# Editing a nanobody against HxsD

A lysine projects from a helix of HxsD, a His-Xaa-Ser system protein from Burkholderiales, placing a long, positively charged side chain near the protein's first strand. This is the target site for a 122-residue nanobody. All structures and effects on binding described here are computed, and nothing has been measured.

Target sequence: MTVTTLKFDAAIYSVLAIEKGCYRLSDVLSSVIAKDGNDFLVEITFLGKGKTTEGMDATLARLKNEILDQNLREKIKVETAATRNLILAYAFSRTGLISNDSAKVHE

Starting nanobody: QVQLQESGGGSVQAGGSLKLSCAASGRTSGIRSMGWFRQAPGQDREFVATIIEDYEMKYADSVKGRFTISRDNAKNTGYLQMNSLKPEDTAVYYCAAGLGDAGDSEGEYDYWGQGTQVTVSS

The two are predicted to dock like this:
């Protein structure tokens, strides 16, 4: 019997993204996450259908993809927040100017 | 092709530590997996550990918590840190390399080293 551990660079991946990925797959795995230096180590215990050889490989592939997706979603939120805040600030500024001109919203 | 050379074997008393190295030479850019197997006299060769790229590691239950596999891709070298060694760990240790994601089956590996002896005395 073998024990599987995944390593994620803590400078690239957040623990939150890893936790969300593992949670999404909690029907087929459980995990223990530890930080070791500049890395997160994720020890995987396969459950149910995930225990077969094909199931373990499929579950690991799903987990890696889900963690990548969650981490990307977090980066997109951070990167777009400033742009979104600038867009809202600009819109609020125009609404302030447009409040001299405020009836257009209802038209 | 690829040639693998093990080093770091030797004799140590129970409870001691050794670090094995596996240096890959030749066309090493296609190596995805590096693994370690061992064979004691009169026994079948058994899986010890493997690392796929630098981020997915698998260990035999018998070595979990005592052995740590790693690799340095810039040096094309894999490592097996062996702590809390027991007489049962006495074996010839073989490094293996796979062009794909290789796990605990010998057939998944494309290249093999010649082995290094590890002897753990009580």
């Amino acid at each position: 019997m073998t024990v599987t551990t995944l390593k994620f660079d803590a400078a690239i991946y957040s623990v939150l993204a890893i936790e969300k990925g593992c949670y999404r797959l909690s029907d087929v795995l459980s995990s223990v996450i530890a930080k070791d230096g500049n890395d997160f180590l994720v020890e995987i215990t396969f459950l149910g259908k995930g225990k077969t050889t094909e199931g373990m490989d499929a579950t690991l592939a799903r987990l890696k993809n889900e963690i990548l997706d969650q981490n990307l979603r977090e980066k997109i939120k951070v990167e777009t927040a400033a742009t979104r805040n600038l867009i809202l600030a600009y819109a609020f500024s125009r609404t302030g100017l447009i409040s001299n001109d405020s009836a257009k919203v209802h038209e | 092709q690829v040639q693998l050379q093990e080093s770091g074997g030797g004799s140590v008393q129970a409870g001691g530590s050794l670090k094995l190295s596996c240096a890959a030479s030749g066309r090493t850019s296609g190596i995805r997996s590096m693994g370690w197997f061992r064979q004691a006299p009169g026994q079948d060769r058994e899986f010890v550990a493997t690392i796929i790229e630098d981020y997915e590691m698998k260990y035999a239950d018998s070595v979990k918590g005592r052995f740590t596999i790693s690799r340095d891709n810039a040096k094309n070298t894999g490592y097996l840190q062996m702590n809390s060694l027991k007489p049962e760990d006495t074996a010839v240790y073989y490094c293996a390399a796979g062009l794909g994601d290789a796990g605990d089956s010998e057939g998944e590996y494309d290249y093999w080293g010649q082995g290094t002896q590890v002897t753990v005395s009580s």

Numbering runs sequentially along each chain, and both chains have a K64. At the start, the binder's CDR2 lies along the target's first strand, with binder Y55, M57 and Y59 hydrogen-bonded, backbone to backbone, to target K7, T5 and V3. In the binder's framework, D61 pairs likewise with target M1, F47 rests on target T2, and K64 touches target V3 and forms a salt bridge with target E43.

Each candidate is made from the best design so far, called the parent, and compared with it.

## 1. D54K and D104E

Q: What happens with D54K in CDR2 and D104E in CDR3?

A: The pair is predicted to impair binding. In the parent, D54 makes a backbone hydrogen bond with target K7, and D104 rests against target T2. A lysine near K7 might be repelled, but the candidate has no reliable pose to confirm this.

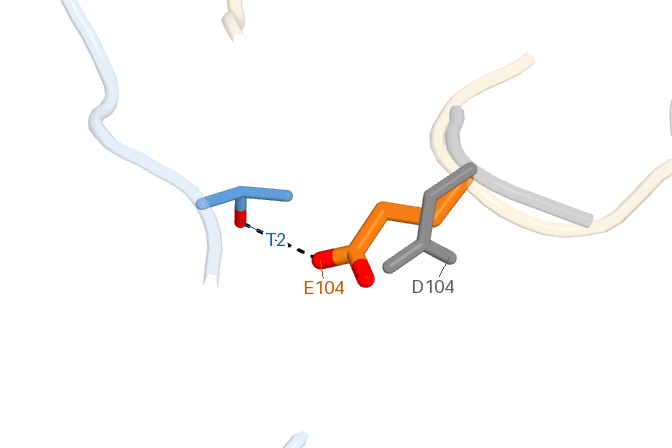
D104E is shown beside target T2, with the old side chain gray, the new one orange and the target blue. Dashes in these pictures mark polar contacts in a single prediction; the description keeps to bonds found in a majority of the models.

## 2. K58G and Y59M

Q: How does CDR2 respond to K58G and Y59M?

A: This candidate is inferior by the score. The parent's K58 lies against target T4, while Y59 pairs with the backbone of target V3. Glycine removes a side chain and may loosen the strand, although the new arrangement is uncertain.

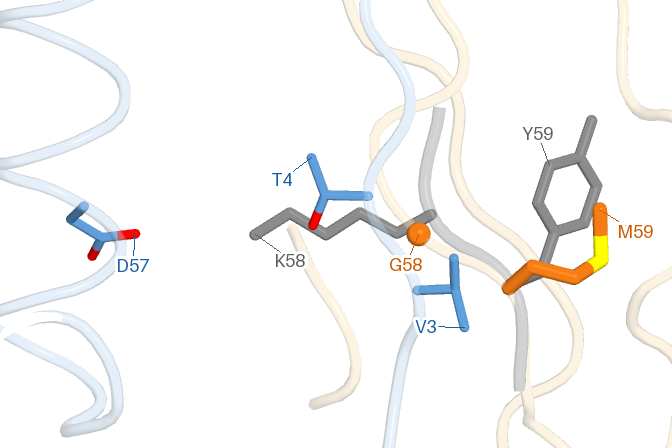
K58G and Y59M are overlaid on the parent's pose, near target V3, T4 and D57.

## 3. D54K and Y59F

Q: What if D54K comes with Y59F?

A: Together they are predicted to impair binding. Phenylalanine lacks only tyrosine's hydroxyl, which the backbone bond to target V3 does not need. That casts suspicion on the charge reversal near target K7, but neither edit is tested alone, and the complex cannot be modelled confidently.

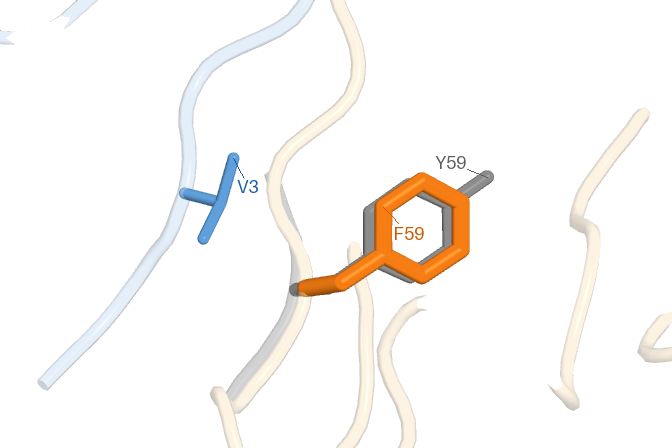
Y59F appears beside target V3.

## 4. D54H and Y59L

Q: How do D54H and Y59L fare at the same positions?

A: By the score, the result is inferior. Histidine removes the negative charge near target K7, and leucine replaces the ring on the residue paired with target V3. With no dependable pose, the contacts cannot tell us which matters.

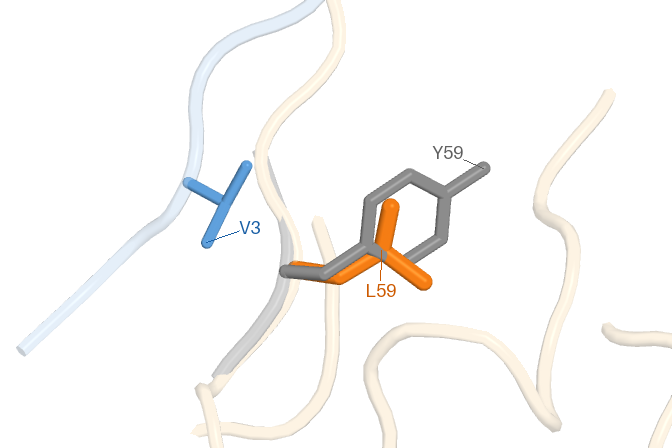
Y59L is laid onto the parent's pose beside target V3.

## 5. Y55F, E56Q and D104F

Q: What follows from Y55F and E56Q in CDR2, plus D104F in CDR3?

A: These edits are predicted to impair binding. The parent's Y55 leans on target K7, and E56 touches target L6 while forming a salt bridge with target K64. The candidate gives up a hydroxyl and that bridging charge, and brings a bulky ring to the position facing target T2. Its own placement is unclear.

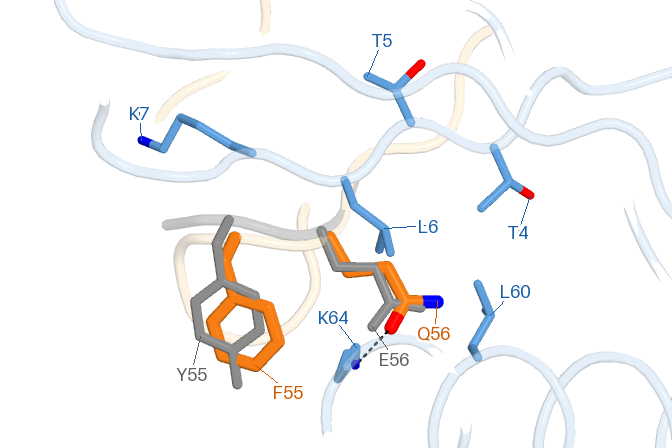
E56Q and Y55F are shown with target L6, K7, L60 and K64.

## 6. D54E, K58Y and Y59F

Q: What do D54E, K58Y and Y59F do to CDR2?

A: They give a candidate that is inferior by the score. D54E and Y59F are conservative, whereas K58Y swaps a flexible chain for a rigid ring next to target T4. Crowding is possible, but no trustworthy pose shows it.

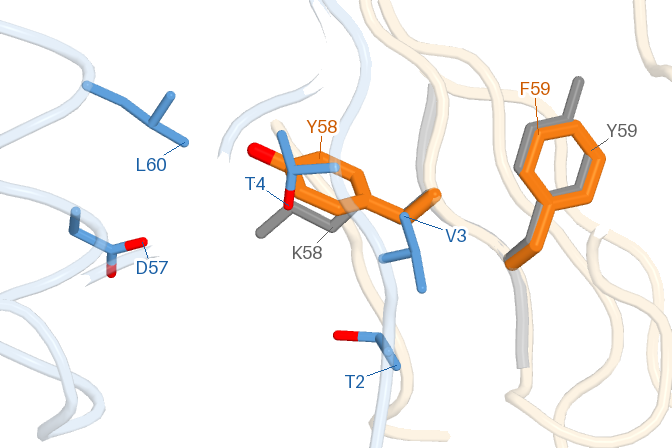
K58Y and Y59F are superimposed on the parent's pose near target V3, T4 and D57.

## 7. D54E and M57L

Q: What is the effect of two conservative CDR2 edits, D54E and M57L?

A: The combination is predicted to impair binding. The parent's M57 both pairs with target T5 and lies against it. Leucine is branched and glutamate is longer than aspartate, so shape may matter even when chemical class is kept. The candidate's contacts remain unresolved.

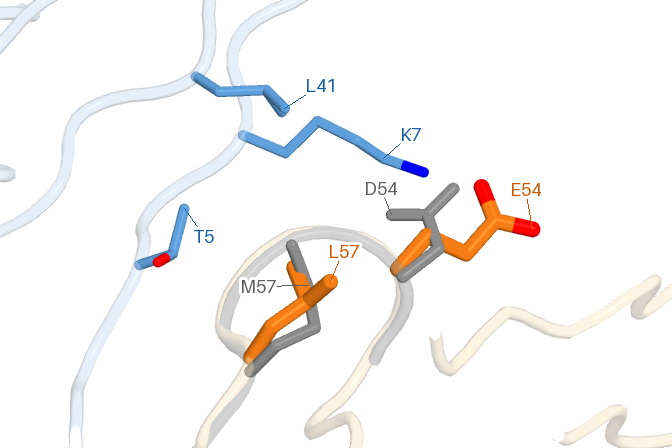
M57L and D54E appear with target T5, K7 and L41.

## 8. M57F and D104S

Q: How does M57F in CDR2 work with D104S in CDR3?

A: Predicted binding is about unchanged, and the starting design remains the parent. F57 keeps the backbone bond and packing with target T5 and also reaches target K7. The small S104 only grazes target T2, so a gain at one position may offset a loss at the other.

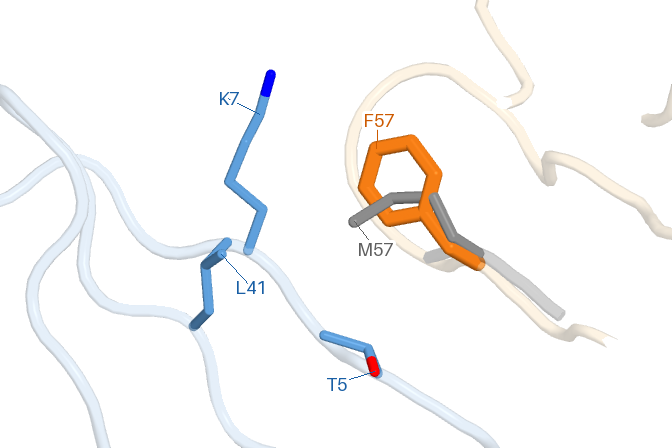
M57F is shown with target T5, K7 and L41.

## 9. Y55D and K58R

Q: What comes of Y55D and K58R in CDR2?

A: The candidate is inferior by the score. Aspartate could in principle attract target K7, but it removes the ring that lies against that lysine. Arginine keeps the charge beside target T4 with a broader tip. Lost packing is a plausible cause, though no firm pose emerges.

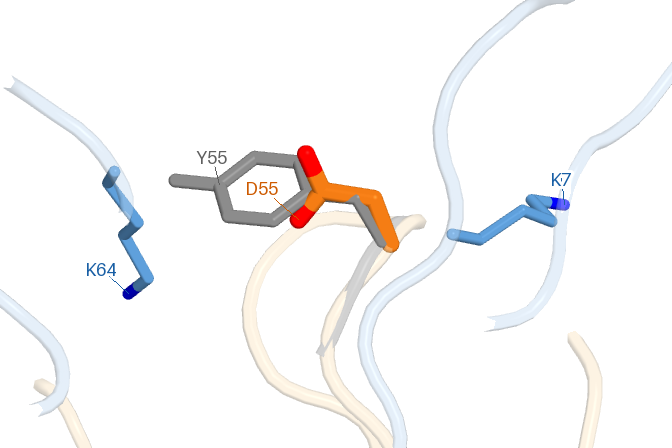
Y55D is overlaid on the parent's pose with target K7 and K64.

## 10. Y55W and Y59S

Q: What about Y55W and Y59S, also in CDR2?

A: This pair is predicted to improve binding, and the candidate becomes the parent. W55 retains the backbone bond and packing with target K7, and its larger ring also reaches target L6 and K64. S59 preserves the backbone bond to target V3, which evidently needs no aromatic side chain. The wider tryptophan contact is a likely explanation, but serine may contribute.

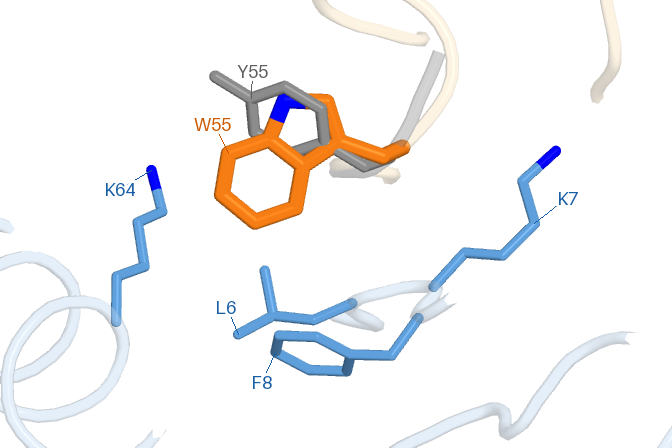
Y55W appears among target L6, K7, F8 and K64.

## 11. D54Y, W55Q and E56Y

Q: What happens when three CDR2 neighbours change through D54Y, W55Q and E56Y?

A: The result is far inferior by the score. It gives up the tryptophan that covers target L6, K7 and K64, along with the glutamate that bridges to that K64. Flanking tyrosines apparently cannot compensate, and the binder has no convincing placement.

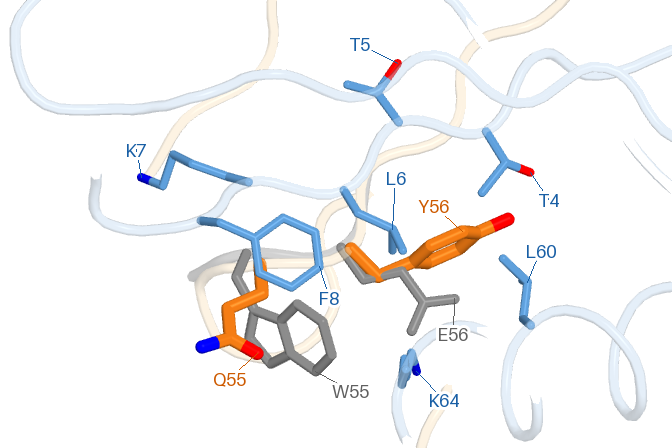
W55Q and E56Y are laid onto the parent's pose near target L6, K7, L60 and K64.

## 12. E56N, D101N and D104P

Q: What is the effect of removing three acids, with E56N in CDR2 and D101N and D104P in CDR3?

A: The candidate is superior by the score, and all three edits carry forward. N56 stays against target L6 but loses the salt bridge to target K64. P104 rests on target T2 as aspartate did, and position 101 has no stable contact before or after.

The neighbours shift too. Binder W55 trades packing on target K7 for target L60, and binder M57 now reaches K7. Binder D54 loses its bond to K7, while binder K58 goes from packing against target T4 to hydrogen-bonding with it. Better nonpolar contact may outweigh the losses, and proline may stiffen CDR3, but no single edit can take the credit.

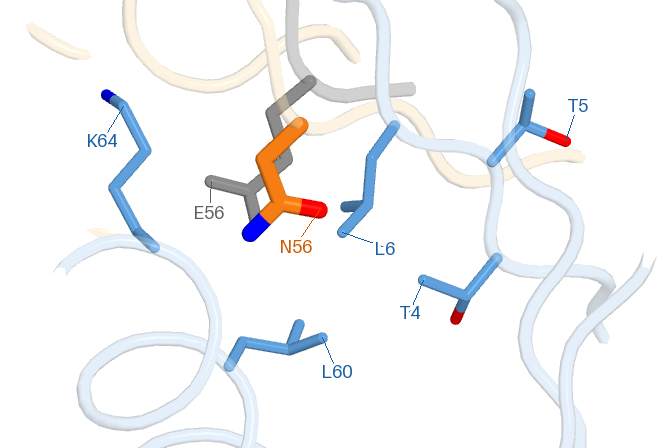
E56N is shown with target T4, T5, L6, L60 and K64.

## 13. M57E, S59F and P104E

Q: How does this parent take M57E and S59F in CDR2, with P104E in CDR3?

A: The edits are predicted to impair binding severely. Charged glutamates replace the methionine lying across target T5 and K7 and the proline on target T2, while a ring returns opposite target V3. Partly burying those charges could be costly, although the new geometry is uncertain.

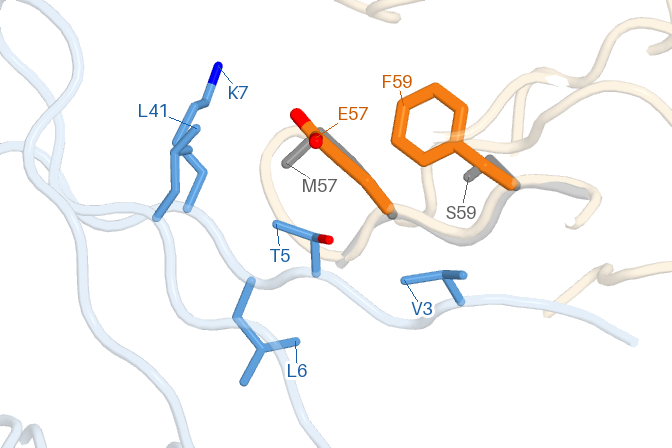
M57E and S59F are superimposed on the parent's pose near target V3, T5 and K7.

## 14. W55V, N56R and K58R

Q: Where do W55V, N56R and K58R in CDR2 lead?

A: By the score, this candidate is far inferior. Valine is probably too short to span target L6, L60 and K64 as W55 does. The arginines add bulk beside target L6 and T4, and R56 might repel target K64. No reliable pose is available to test these ideas.

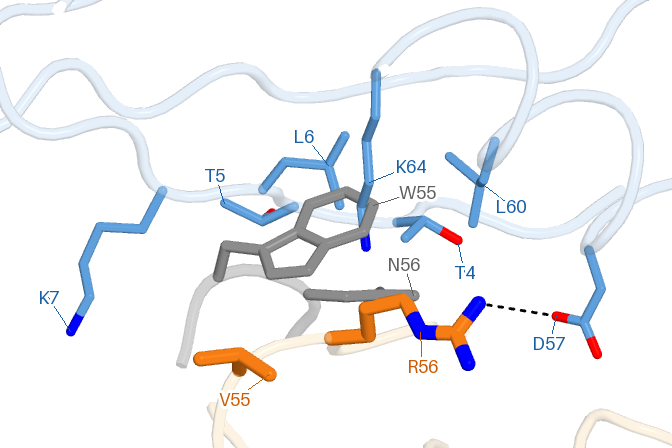
N56R and W55V appear with target L6, D57, L60 and K64.

## 15. D54N, N56D and S59L

Q: What if D54N and N56D move a charge along CDR2, accompanied by S59L?

A: This set is predicted to impair binding greatly. The parent's D54 only brushes target K7, N56 sits against target L6, and S59 pairs with target V3. A short acid may be poorly suited to the leucine's surface, but the candidate cannot be placed well enough to assign a cause.

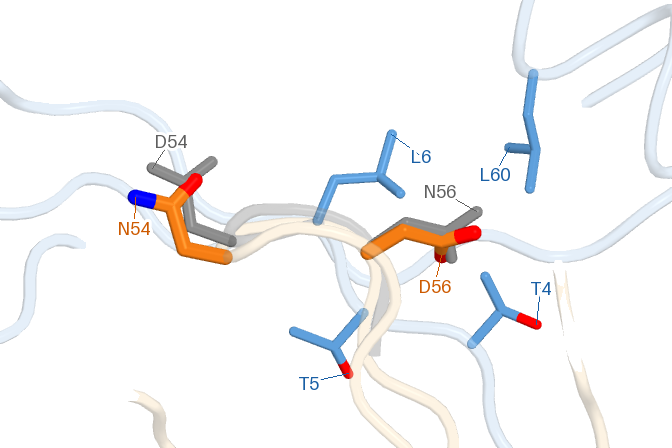
N56D and D54N are overlaid on the parent's pose with target T4, T5, L6 and L60.

## 16. N56I and G98A

Q: What results from N56I in CDR2 and G98A in CDR3?

A: The edits are predicted to improve binding, and both pass into the new parent. I56 keeps the contact with target L6 and adds target L60, a natural match between nonpolar side chains. Binder W55 now also reaches target F8, and binder K58 returns from hydrogen bonding to packing against target T4. A98 makes no lasting target contact, though an indirect contribution cannot be excluded.

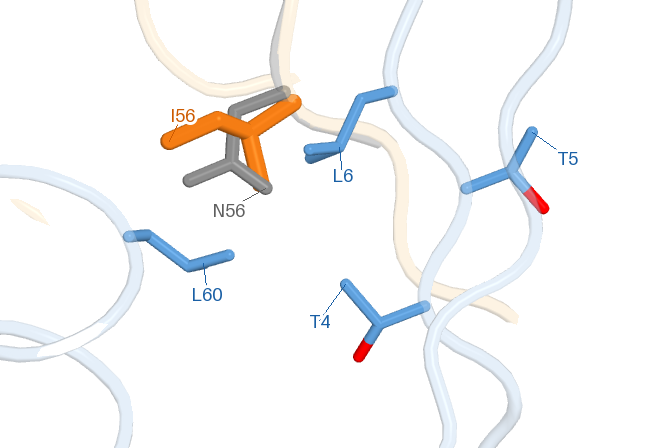
N56I is shown with target T4, T5, L6 and L60.

## 17. W55Q and S59H

Q: How do the CDR2 edits W55Q and S59H compare with the parent?

A: The candidate is inferior by the score and is set aside. Both positions keep their backbone bonds, to target K7 and V3. Q55 still touches target K64 and adds hydrogen bonds to it and to the backbone of K7, but loses tryptophan's packing on target L6, F8 and L60. This suggests that the polar bonds do not repay the lost nonpolar contact, although H59 may share the blame.

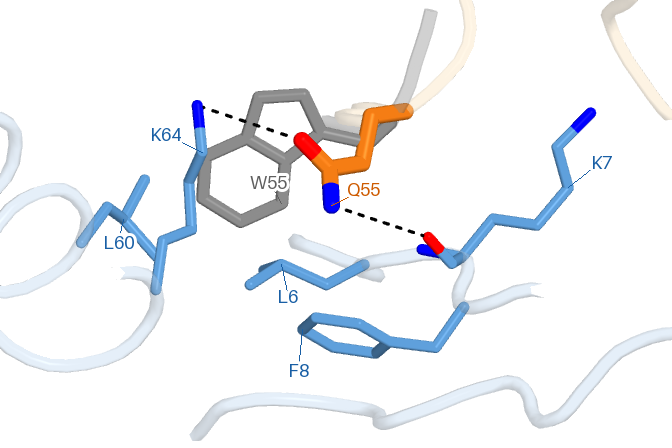
W55Q appears among target L6, K7, F8, L60 and K64.

## 18. D54T, K58W and N101D

Q: What do D54T and K58W in CDR2 bring, together with N101D in CDR3?

A: They are predicted to impair binding sharply, so the parent stays. Its D54 and N101 only skim target K7 and D57, respectively, whereas K58 lies against target T4. Tryptophan might crowd T4 and the restored acid might repel D57, but the pose is too uncertain to say.

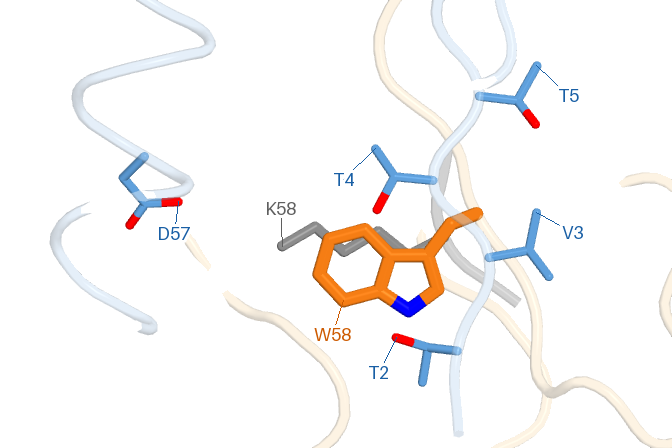
K58W is laid onto the parent's pose near target T2, T4 and D57.

## The final design

Candidate 16 is the best overall and is far superior to the start by the score. It carries Y55W, E56I, Y59S, G98A, D101N and D104P, and its interface is predicted with confidence.

Final sequence: QVQLQESGGGSVQAGGSLKLSCAASGRTSGIRSMGWFRQAPGQDREFVATIIEDWIMKSADSVKGRFTISRDNAKNTGYLQMNSLKPEDTAVYYCAAALGNAGPSEGEYDYWGQGTQVTVSS

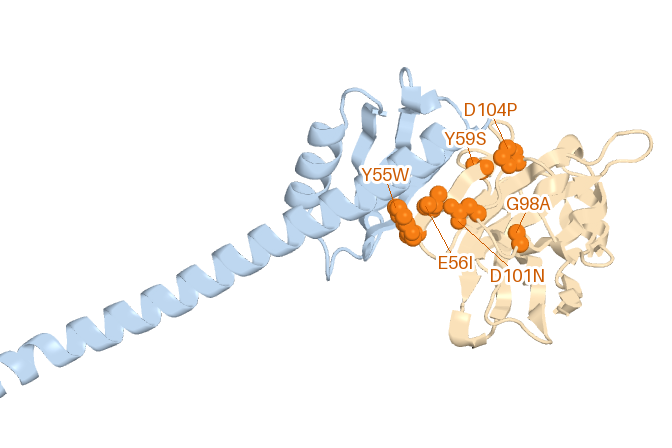
The whole final complex shows the target in pale blue and the binder in pale orange, with side chains that differ from the start as orange spheres.

## What this target wants from a binder

The predictions favor a binder that pairs with the target's first strand, using the backbones of positions 55, 57, 59 and 61 to meet target K7, T5, V3 and M1. On that foundation, they favor tryptophan at 55 and a branched nonpolar residue, isoleucine, at 56. Together these cover target L6, F8, L60 and K64, and a salt bridge to that lysine is dispensable.

Binder position 57 suits methionine, or possibly phenylalanine, across target T5 and K7. Serine suffices at 59, and proline at 104 joins binder F47 against target T2. Binder K64 retains its salt bridge with target E43, though the framework contacts are never tested by editing.

The predictions disfavor candidates with small or polar residues at 55, or with glutamate at 57 or 104. Every candidate that replaces binder D54 or K58, or puts methionine, leucine or phenylalanine at 59, also falls behind its parent. Because edits always come in groups, these cautions apply most firmly to the combinations tried.